Scientist: The target is a BON domain-containing protein from Rhizobiaceae: MLFPVLSNGVLTPDLGSTEATIACVLAYTYGLEECRIDVSVRDDHVLLSGTAPSCEAIEMAIGIAADLSPRRVVSDIEIVAPTAA

The starting antibody Fv, with each chain numbered sequentially, is: VH: QVQLVQSGAEVKKPGASVKVSCKASGYISKYVEIHWVRQAPGQGLEWMGYITFYRNLTNYHQNFKDRVTMTRDTSISTAYMELSRLRSDDTAVYYCARHDQALGSGGIMDPWGQGTTVTVSS VL: DIVMSQSPSSLSASVGDRVTITCKSSQSITVSKTGKNFLAWYQQKPGKSPKLLIYWASKLQSGVPDRFSGSGSGTDFTLTISSLQPEDFATYYCQQLYSYDTFGQGTKLEIK

Predicted starting complex, target first:
Amino acid sequence: MLFPVLSNGVLTPDLGSTEATIACVLAYTYGLEECRIDVSVRDDHVLLSGTAPSCEAIEMAIGIAADLSPRRVVSDIEIVAPTAA
Amino acid sequence: QVQLVQSGAEVKKPGASVKVSCKASGYISKYVEIHWVRQAPGQGLEWMGYITFYRNLTNYHQNFKDRVTMTRDTSISTAYMELSRLRSDDTAVYYCARHDQALGSGGIMDPWGQGTTVTVSS
Amino acid sequence: DIVMSQSPSSLSASVGDRVTITCKSSQSITVSKTGKNFLAWYQQKPGKSPKLLIYWASKLQSGVPDRFSGSGSGTDFTLTISSLQPEDFATYYCQQLYSYDTFGQGTKLEIK
Repeated sequence: MLFPVLSNGVLTPDLGSTEATIACVLAYTYGLEECRIDVSVRDDHVLLSGTAPSCEAIEMAIGIAADLSPRRVVSDIEIVAPTAA
Repeated sequence: QVQLVQSGAEVKKPGASVKVSCKASGYISKYVEIHWVRQAPGQGLEWMGYITFYRNLTNYHQNFKDRVTMTRDTSISTAYMELSRLRSDDTAVYYCARHDQALGSGGIMDPWGQGTTVTVSS
Repeated sequence: DIVMSQSPSSLSASVGDRVTITCKSSQSITVSKTGKNFLAWYQQKPGKSPKLLIYWASKLQSGVPDRFSGSGSGTDFTLTISSLQPEDFATYYCQQLYSYDTFGQGTKLEIK
């Protein structure tokens, strides 16, 4: 697995590198293991879409994306929670 | 449940500034945005911009970017919108609205404040 | 900016009528990966703040009567009131949530 921003000290420009960085951090964040989140970076926002088990997981994902981009974060994440534990 | 309570009506002269407050009661999650929308008499809704409550990041509509400042004070759960160099066509009701993306709803505005009437007259 | 155009600008209808209001965006507001539409509908009564009716173009907000429904995708969206009630006298706005400049100009619905 790769950390696209820091693996060789070379940043790629703009939308693609931001998208890859956010996706990588989300994939390796403890507590988000049950999420399936796709990242799309557009000119004026970062779109997060997919599924998460709770509002708290969505908030964490939004926070990560917001910390890694000055763009507005837009969430299209659907909550899919287990019905029984 | 969150309620948004705005400051009272303002009467201003052209060239002045106005600062409208929007106080949230109840819990505000870390990534809530407070949006500002205005409505001139008899006209539609016009989006002005937002501020992220904890992160203090702003995004202003191009029509307002040179005259608007959005701020917040997290210790009293209050957001502010200040509009400078007022003109008569800035007469409107100014609303704040919460945008909570963690609800899985794609960024709806709910709830809205009650609105603050700003009248700009010479 | 994505321009939202509503039609009609106003209409009059009787209690019990079916009413349809349309909203067109200048660009697609459908997320191609998920197919979801970043469109909301609001109701505003005189002197009141807007009230959310529908989000994702077709999902009914909690507490909203089921006579309200929404449909559409891409650039063309419709709000339908299946059996108009006296309390539905209001102005209706669509809003896109995809970028800036987010509201249609409104549709004023008057009850005859």

Colleague: Every structure and outcome here is a computer prediction, with nothing measured in a lab.

Scientist: The first candidate pairs heavy S29E with light S99K. Heavy S29 hydrogen-bonds to target E59, and light S99 grazes target D44. Does this variant hold the target more tightly?

Colleague: Seemingly not; its predicted grip loosens, and no reliable pose emerges. A glutamate beside target E59 could replace a hydrogen bond with repulsion, though either mutation may be responsible.

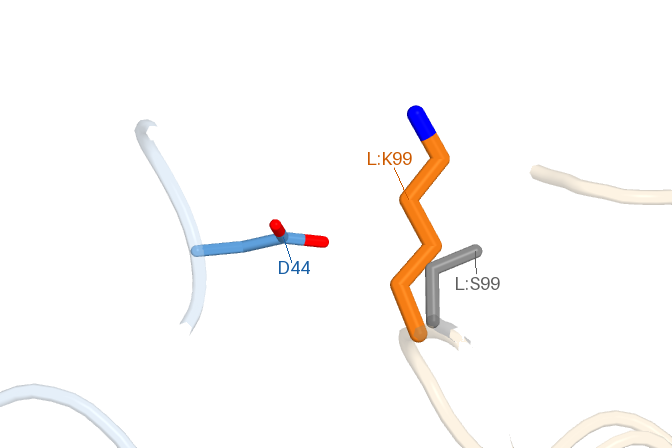
Light S99K beside target D44, with the old side chain gray, the new one orange and the target blue. Only one of the repeated predictions is pictured each time, with dashes for its possible hydrogen bonds; only those that persist from model to model count as bonds in the text.

Scientist: Heavy Y50 rests against target R72. What is the verdict on heavy Y50A?

Colleague: Detrimental, by prediction. The new contacts are uncertain, but an aromatic ring gives arginine a broad surface to lie on, which alanine's methyl group probably cannot replace.

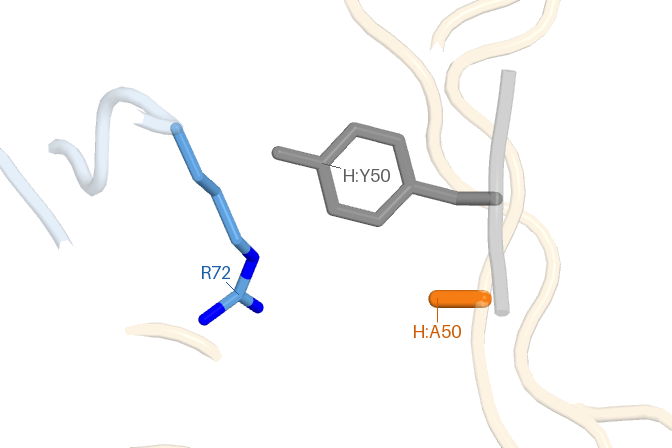
Heavy Y50A with target R72.

Scientist: Heavy E33 forms a salt bridge with target R72, which light L97 just brushes. Does heavy E33R with light L97D hurt or help?

Colleague: It hurts predicted binding and leaves the pose unresolved. The two arginines may repel, and aspartate may be costly in place of a hydrophobic leucine. The pair cannot separate those explanations.

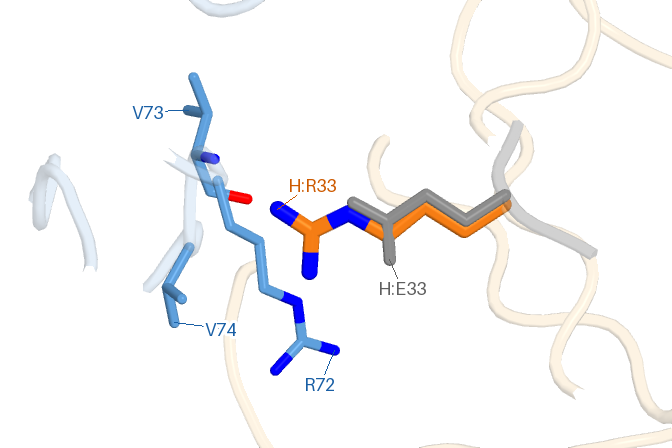
Heavy E33R, laid onto the parent's pose, with target R72, V73 and V74.

Scientist: Next come heavy L57Q and light Y100G. The leucine has no consistent target contact, while the tyrosine lies against target D44. Is binding up, down or flat?

Colleague: Flat, as modelled. The glycine hardly reaches target D44, and light K33 gains a hydrogen bond to the backbone of target V39. Neither original side chain looks essential, although that bond could mask a loss.

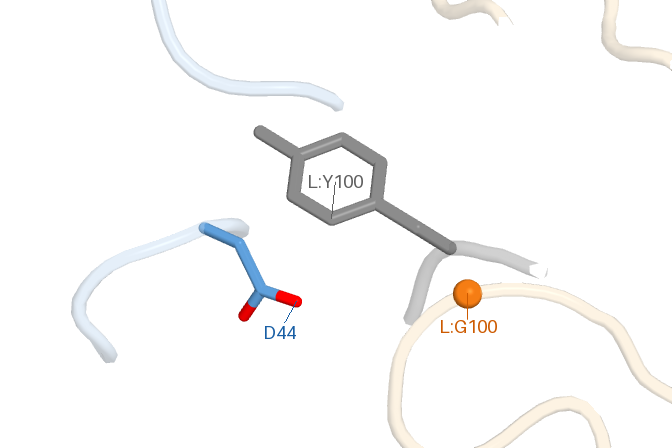
Light Y100G with target D44.

Scientist: Heavy H35 makes only glancing contact with target R72. After heavy H35D, does binding go down?

Colleague: No, it is predicted to stay level. The aspartate also only skims target R72, so the opposite charge seems poorly placed to form a salt bridge.

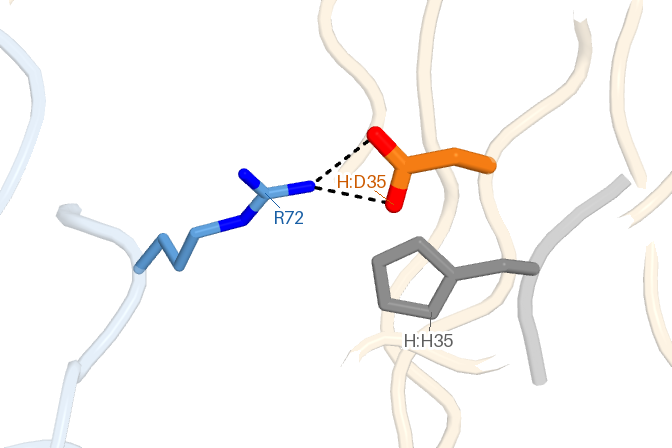
Heavy H35D with target R72.

Scientist: Heavy R55 leans on target A66 and hydrogen-bonds to its backbone. Is heavy R55E favourable or unfavourable?

Colleague: Unfavourable in the prediction, with no dependable pose. Arginine can donate hydrogen bonds to backbone carbonyls, whereas glutamate cannot, and nearby target D67 may repel the new acid.

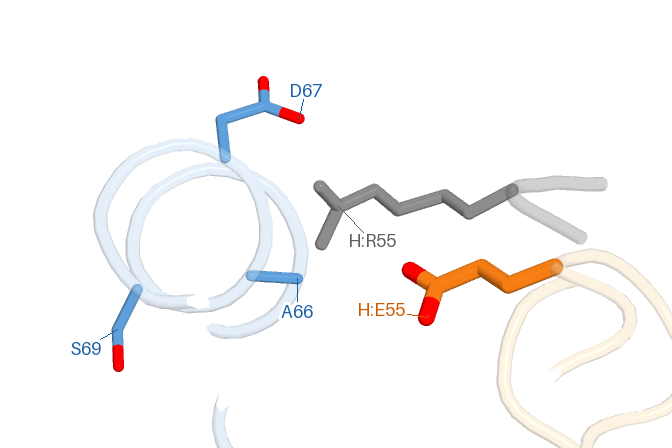
Heavy R55E with target A66, D67 and S69.

Scientist: Heavy Y31 lies along a target helix, touching E59, I62, G63 and A66. Does the heavy Y31K candidate hold on more tightly?

Colleague: Seemingly not; the modelled hold weakens and the placement becomes uncertain. Lysine might pair with target E59, but this largely nonpolar patch probably suits a flat ring better than a flexible, charged chain.

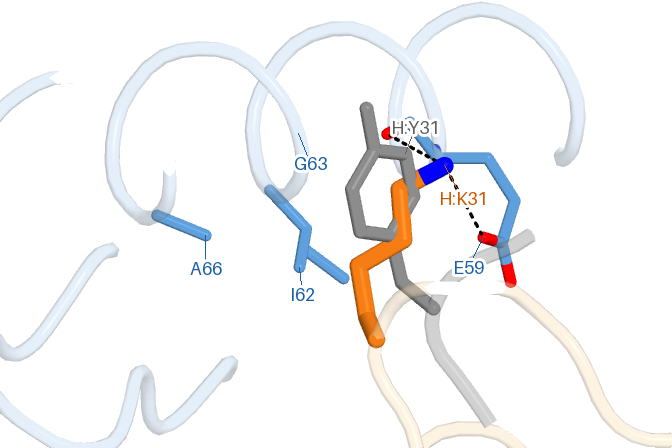
Heavy Y31K with target E59, I62, G63 and A66.

Scientist: What is the verdict on heavy Y27W with heavy Q101G? The tyrosine grazes target E59. The glutamine sits against target V74 and S75, and hydrogen-bonds to the target backbone at V73 and S75.

Colleague: Detrimental, as computed, and there is no trustworthy pose to inspect. Glycine removes the side chain that engages this strand and makes the loop more flexible. That is a plausible cause, but the bulkier tryptophan could contribute.

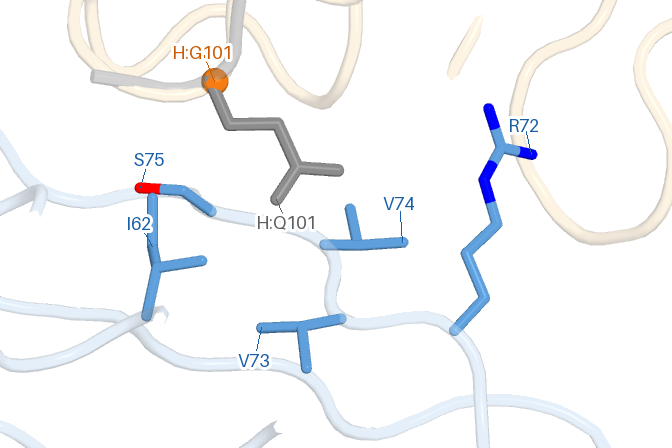
Heavy Q101G with target I62, R72, V73, V74 and S75.

Scientist: Heavy E33L replaces the glutamate that bridges to target R72. Does that hurt or help?

Colleague: Neither, by prediction, so the starting design is still the parent. Leucine nestles against target R72. Heavy H99 loses its hydrogen bond to that arginine, while heavy Y50 gains one to its backbone and light Y100 gains one to target D44. Such contacts may compensate for the missing salt bridge.

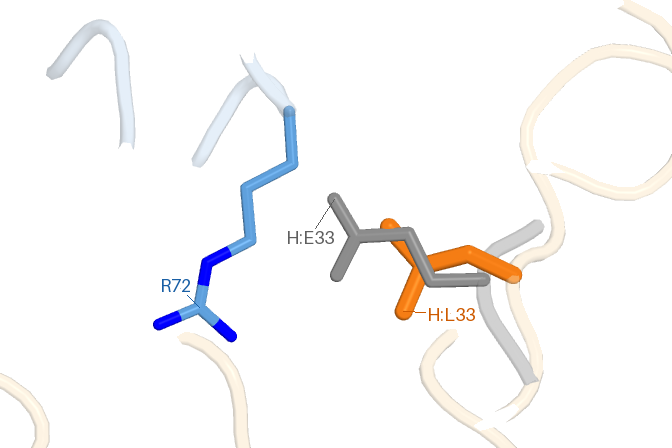
Heavy E33L with target R72, the parent laid onto the new pose.

Scientist: Light V31 touches target L47. Light Y98 rests on target R42, and its backbone hydrogen-bonds to target H45. Up, down or flat after light V31D and light Y98H?

Colleague: Up, by a large predicted margin, and this candidate becomes the parent. Light D31 keeps the contact with target L47 and adds a salt bridge to target R42, while light H98 retains the backbone bond. Elsewhere, heavy Y54 engages target A66 and D67, and heavy H99 loses its bond to target R72. The new charge pair is a plausible reason, though this candidate alone cannot divide the credit.

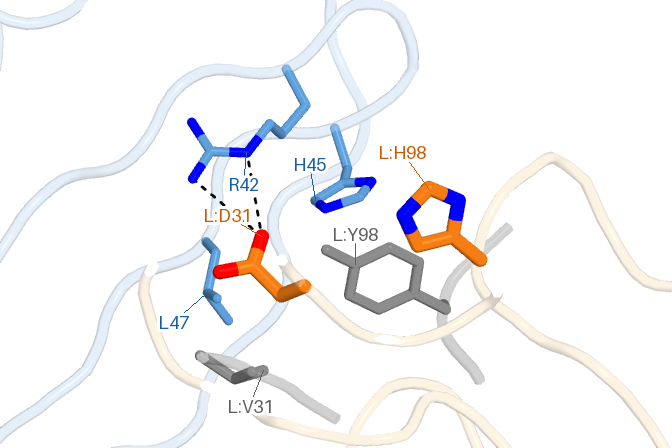
Light V31D and light Y98H with target R42, H45 and L47.

Scientist: Light D31N turns that aspartate, which contacts target R42 and L47, into an amide. Does binding go down?

Colleague: Yes, it is expected to fall. The pose shifts, and the asparagine hydrogen-bonds to target S49 and D76 instead. Because the two side chains are nearly the same size, the negative charge facing target R42 appears to matter.

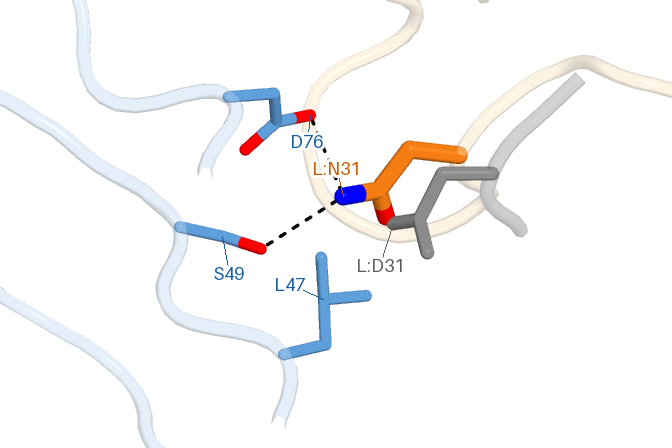
Light D31N with target L47, S49 and D76, the parent laid onto the new pose.

Scientist: In the parent, heavy L57 skims target P70, R71 and R72, and light D31 pairs with target R42 while touching L47. Is heavy L57F with light D31I favourable or unfavourable?

Colleague: Strongly unfavourable, as modelled. Phenylalanine settles on target P70, and isoleucine still touches target L47, but the salt bridge is gone. Light F38 and light S99 also lose contacts with target H45 and D44, respectively. The missing charge fits the asparagine result, though phenylalanine may share the blame.

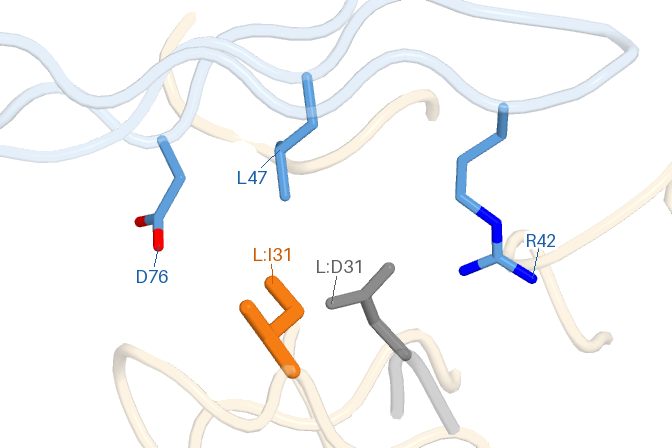
Light D31I with target R42, L47 and D76.

Scientist: Heavy L57W alone enlarges the leucine that brushes target P70 through R72. Is the hold tighter?

Colleague: Seemingly not; the predicted grip stays similar. Tryptophan lies against target S69 and P70, while heavy R55 stops packing against target A66, perhaps an even trade. This tolerance of bulk suggests that light D31I is the main problem in the previous candidate.

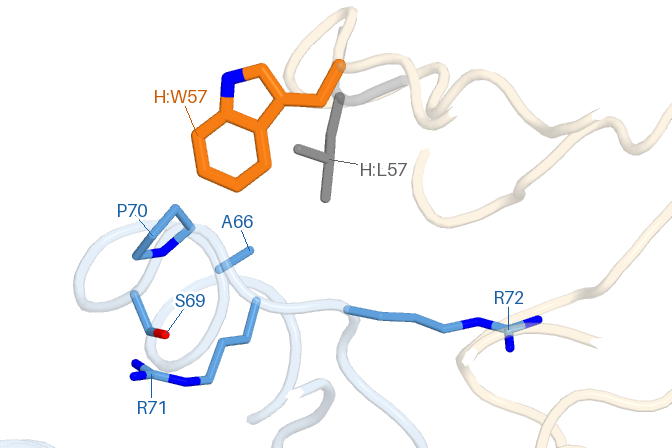
Heavy L57W with target A66, S69, P70, R71 and R72.

Scientist: Heavy T52 has no lasting contact with the target. What is the verdict on heavy T52E?

Colleague: Beneficial, by prediction, and it is carried into the parent. The glutamate makes no lasting target contact either, so direct contacts do not explain the gain. Heavy R55 adds a hydrogen bond to the backbone of target R71, which hints that the acid helps position that arginine or its loop.

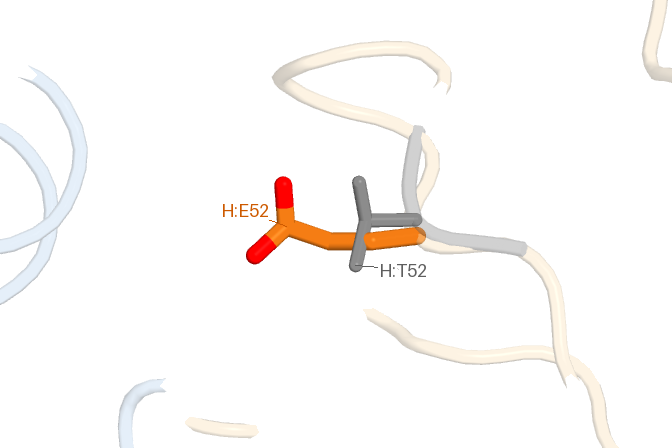
Heavy T52E, with no target residue close enough to be drawn.

Scientist: Light K59 has no regular partner on the target. Light H98 sits against target H45 and bonds to it through its own backbone. Does light K59R with light H98Y hurt or help?

Colleague: Neither, as computed, so the parent stays. The arginine forms a salt bridge with target D76, and tyrosine keeps both contacts with target H45. Light D31 gains a hydrogen bond to target S40, and heavy Q101 replaces heavy S105 in bonding to target S75. Unless the mutations offset each other, either ring serves at light 98, again pointing to light V31D for the earlier gain.

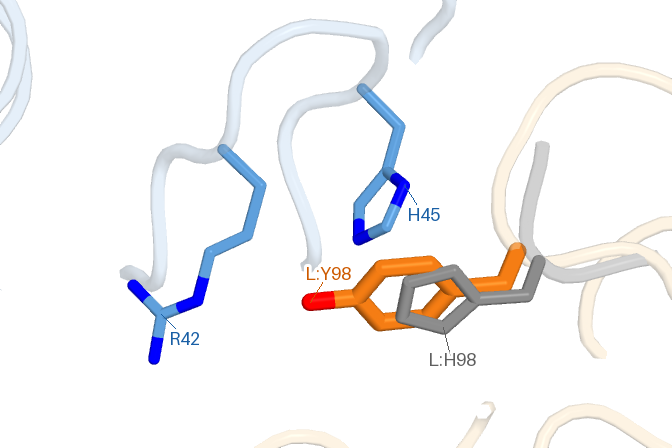
Light H98Y with target R42 and H45.

Scientist: In this parent, light Y100 only grazes target D44. Up, down or flat after light Y100G alone?

Colleague: Flat in the prediction, and the mutation is not kept. Glycine makes only marginal contact with target D44 and R72, so the ring seems to contribute little.

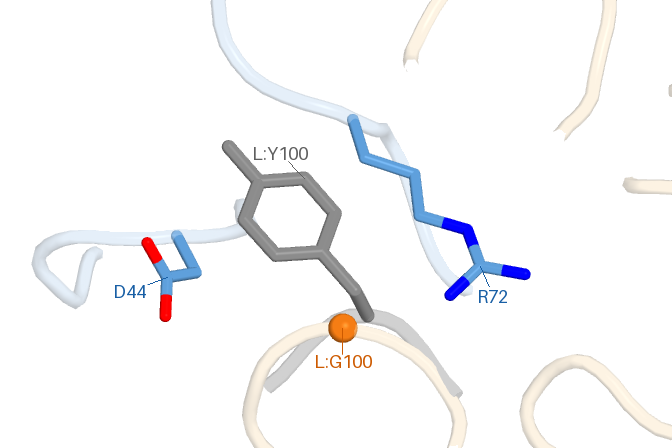
Light Y100G with target D44 and R72.

Scientist: Which candidate ranks best overall?

Colleague: The one carrying light V31D, light Y98H and heavy T52E. It has a confidently modelled interface and is predicted to bind far better than the start: VH: QVQLVQSGAEVKKPGASVKVSCKASGYISKYVEIHWVRQAPGQGLEWMGYIEFYRNLTNYHQNFKDRVTMTRDTSISTAYMELSRLRSDDTAVYYCARHDQALGSGGIMDPWGQGTTVTVSS VL: DIVMSQSPSSLSASVGDRVTITCKSSQSITDSKTGKNFLAWYQQKPGKSPKLLIYWASKLQSGVPDRFSGSGSGTDFTLTISSLQPEDFATYYCQQLHSYDTFGQGTKLEIK

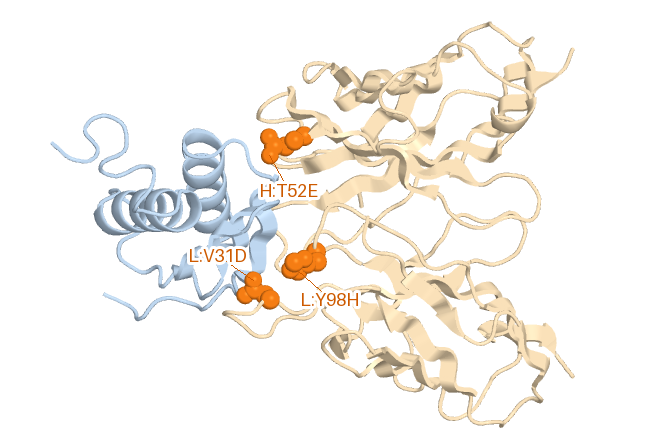
The whole final complex, with the target pale blue, the binder pale orange and the side chains that differ from the start as orange spheres.

Scientist: What does this target want from a binder?

Colleague: The predictions favour aspartate at light 31, facing target R42, and aromatic rings at heavy 31 and heavy 50, against the target's helix and R72. They favour arginine at heavy 55 for bonding to the target backbone, with glutamate at heavy 52 apparently helping indirectly. Heavy S29 and heavy Q101 look worth keeping, though that evidence comes from paired mutations.

There is more freedom at heavy 57 and light 100, and probably light 98. Heavy 33 accepts glutamate or leucine, so its salt bridge seems optional.

The predictions argue against removing the charge at light 31, reversing it at heavy 55, or giving up the ring at heavy 31 or heavy 50. More tentatively, they disfavour an acid facing target E59 or a base facing target R72.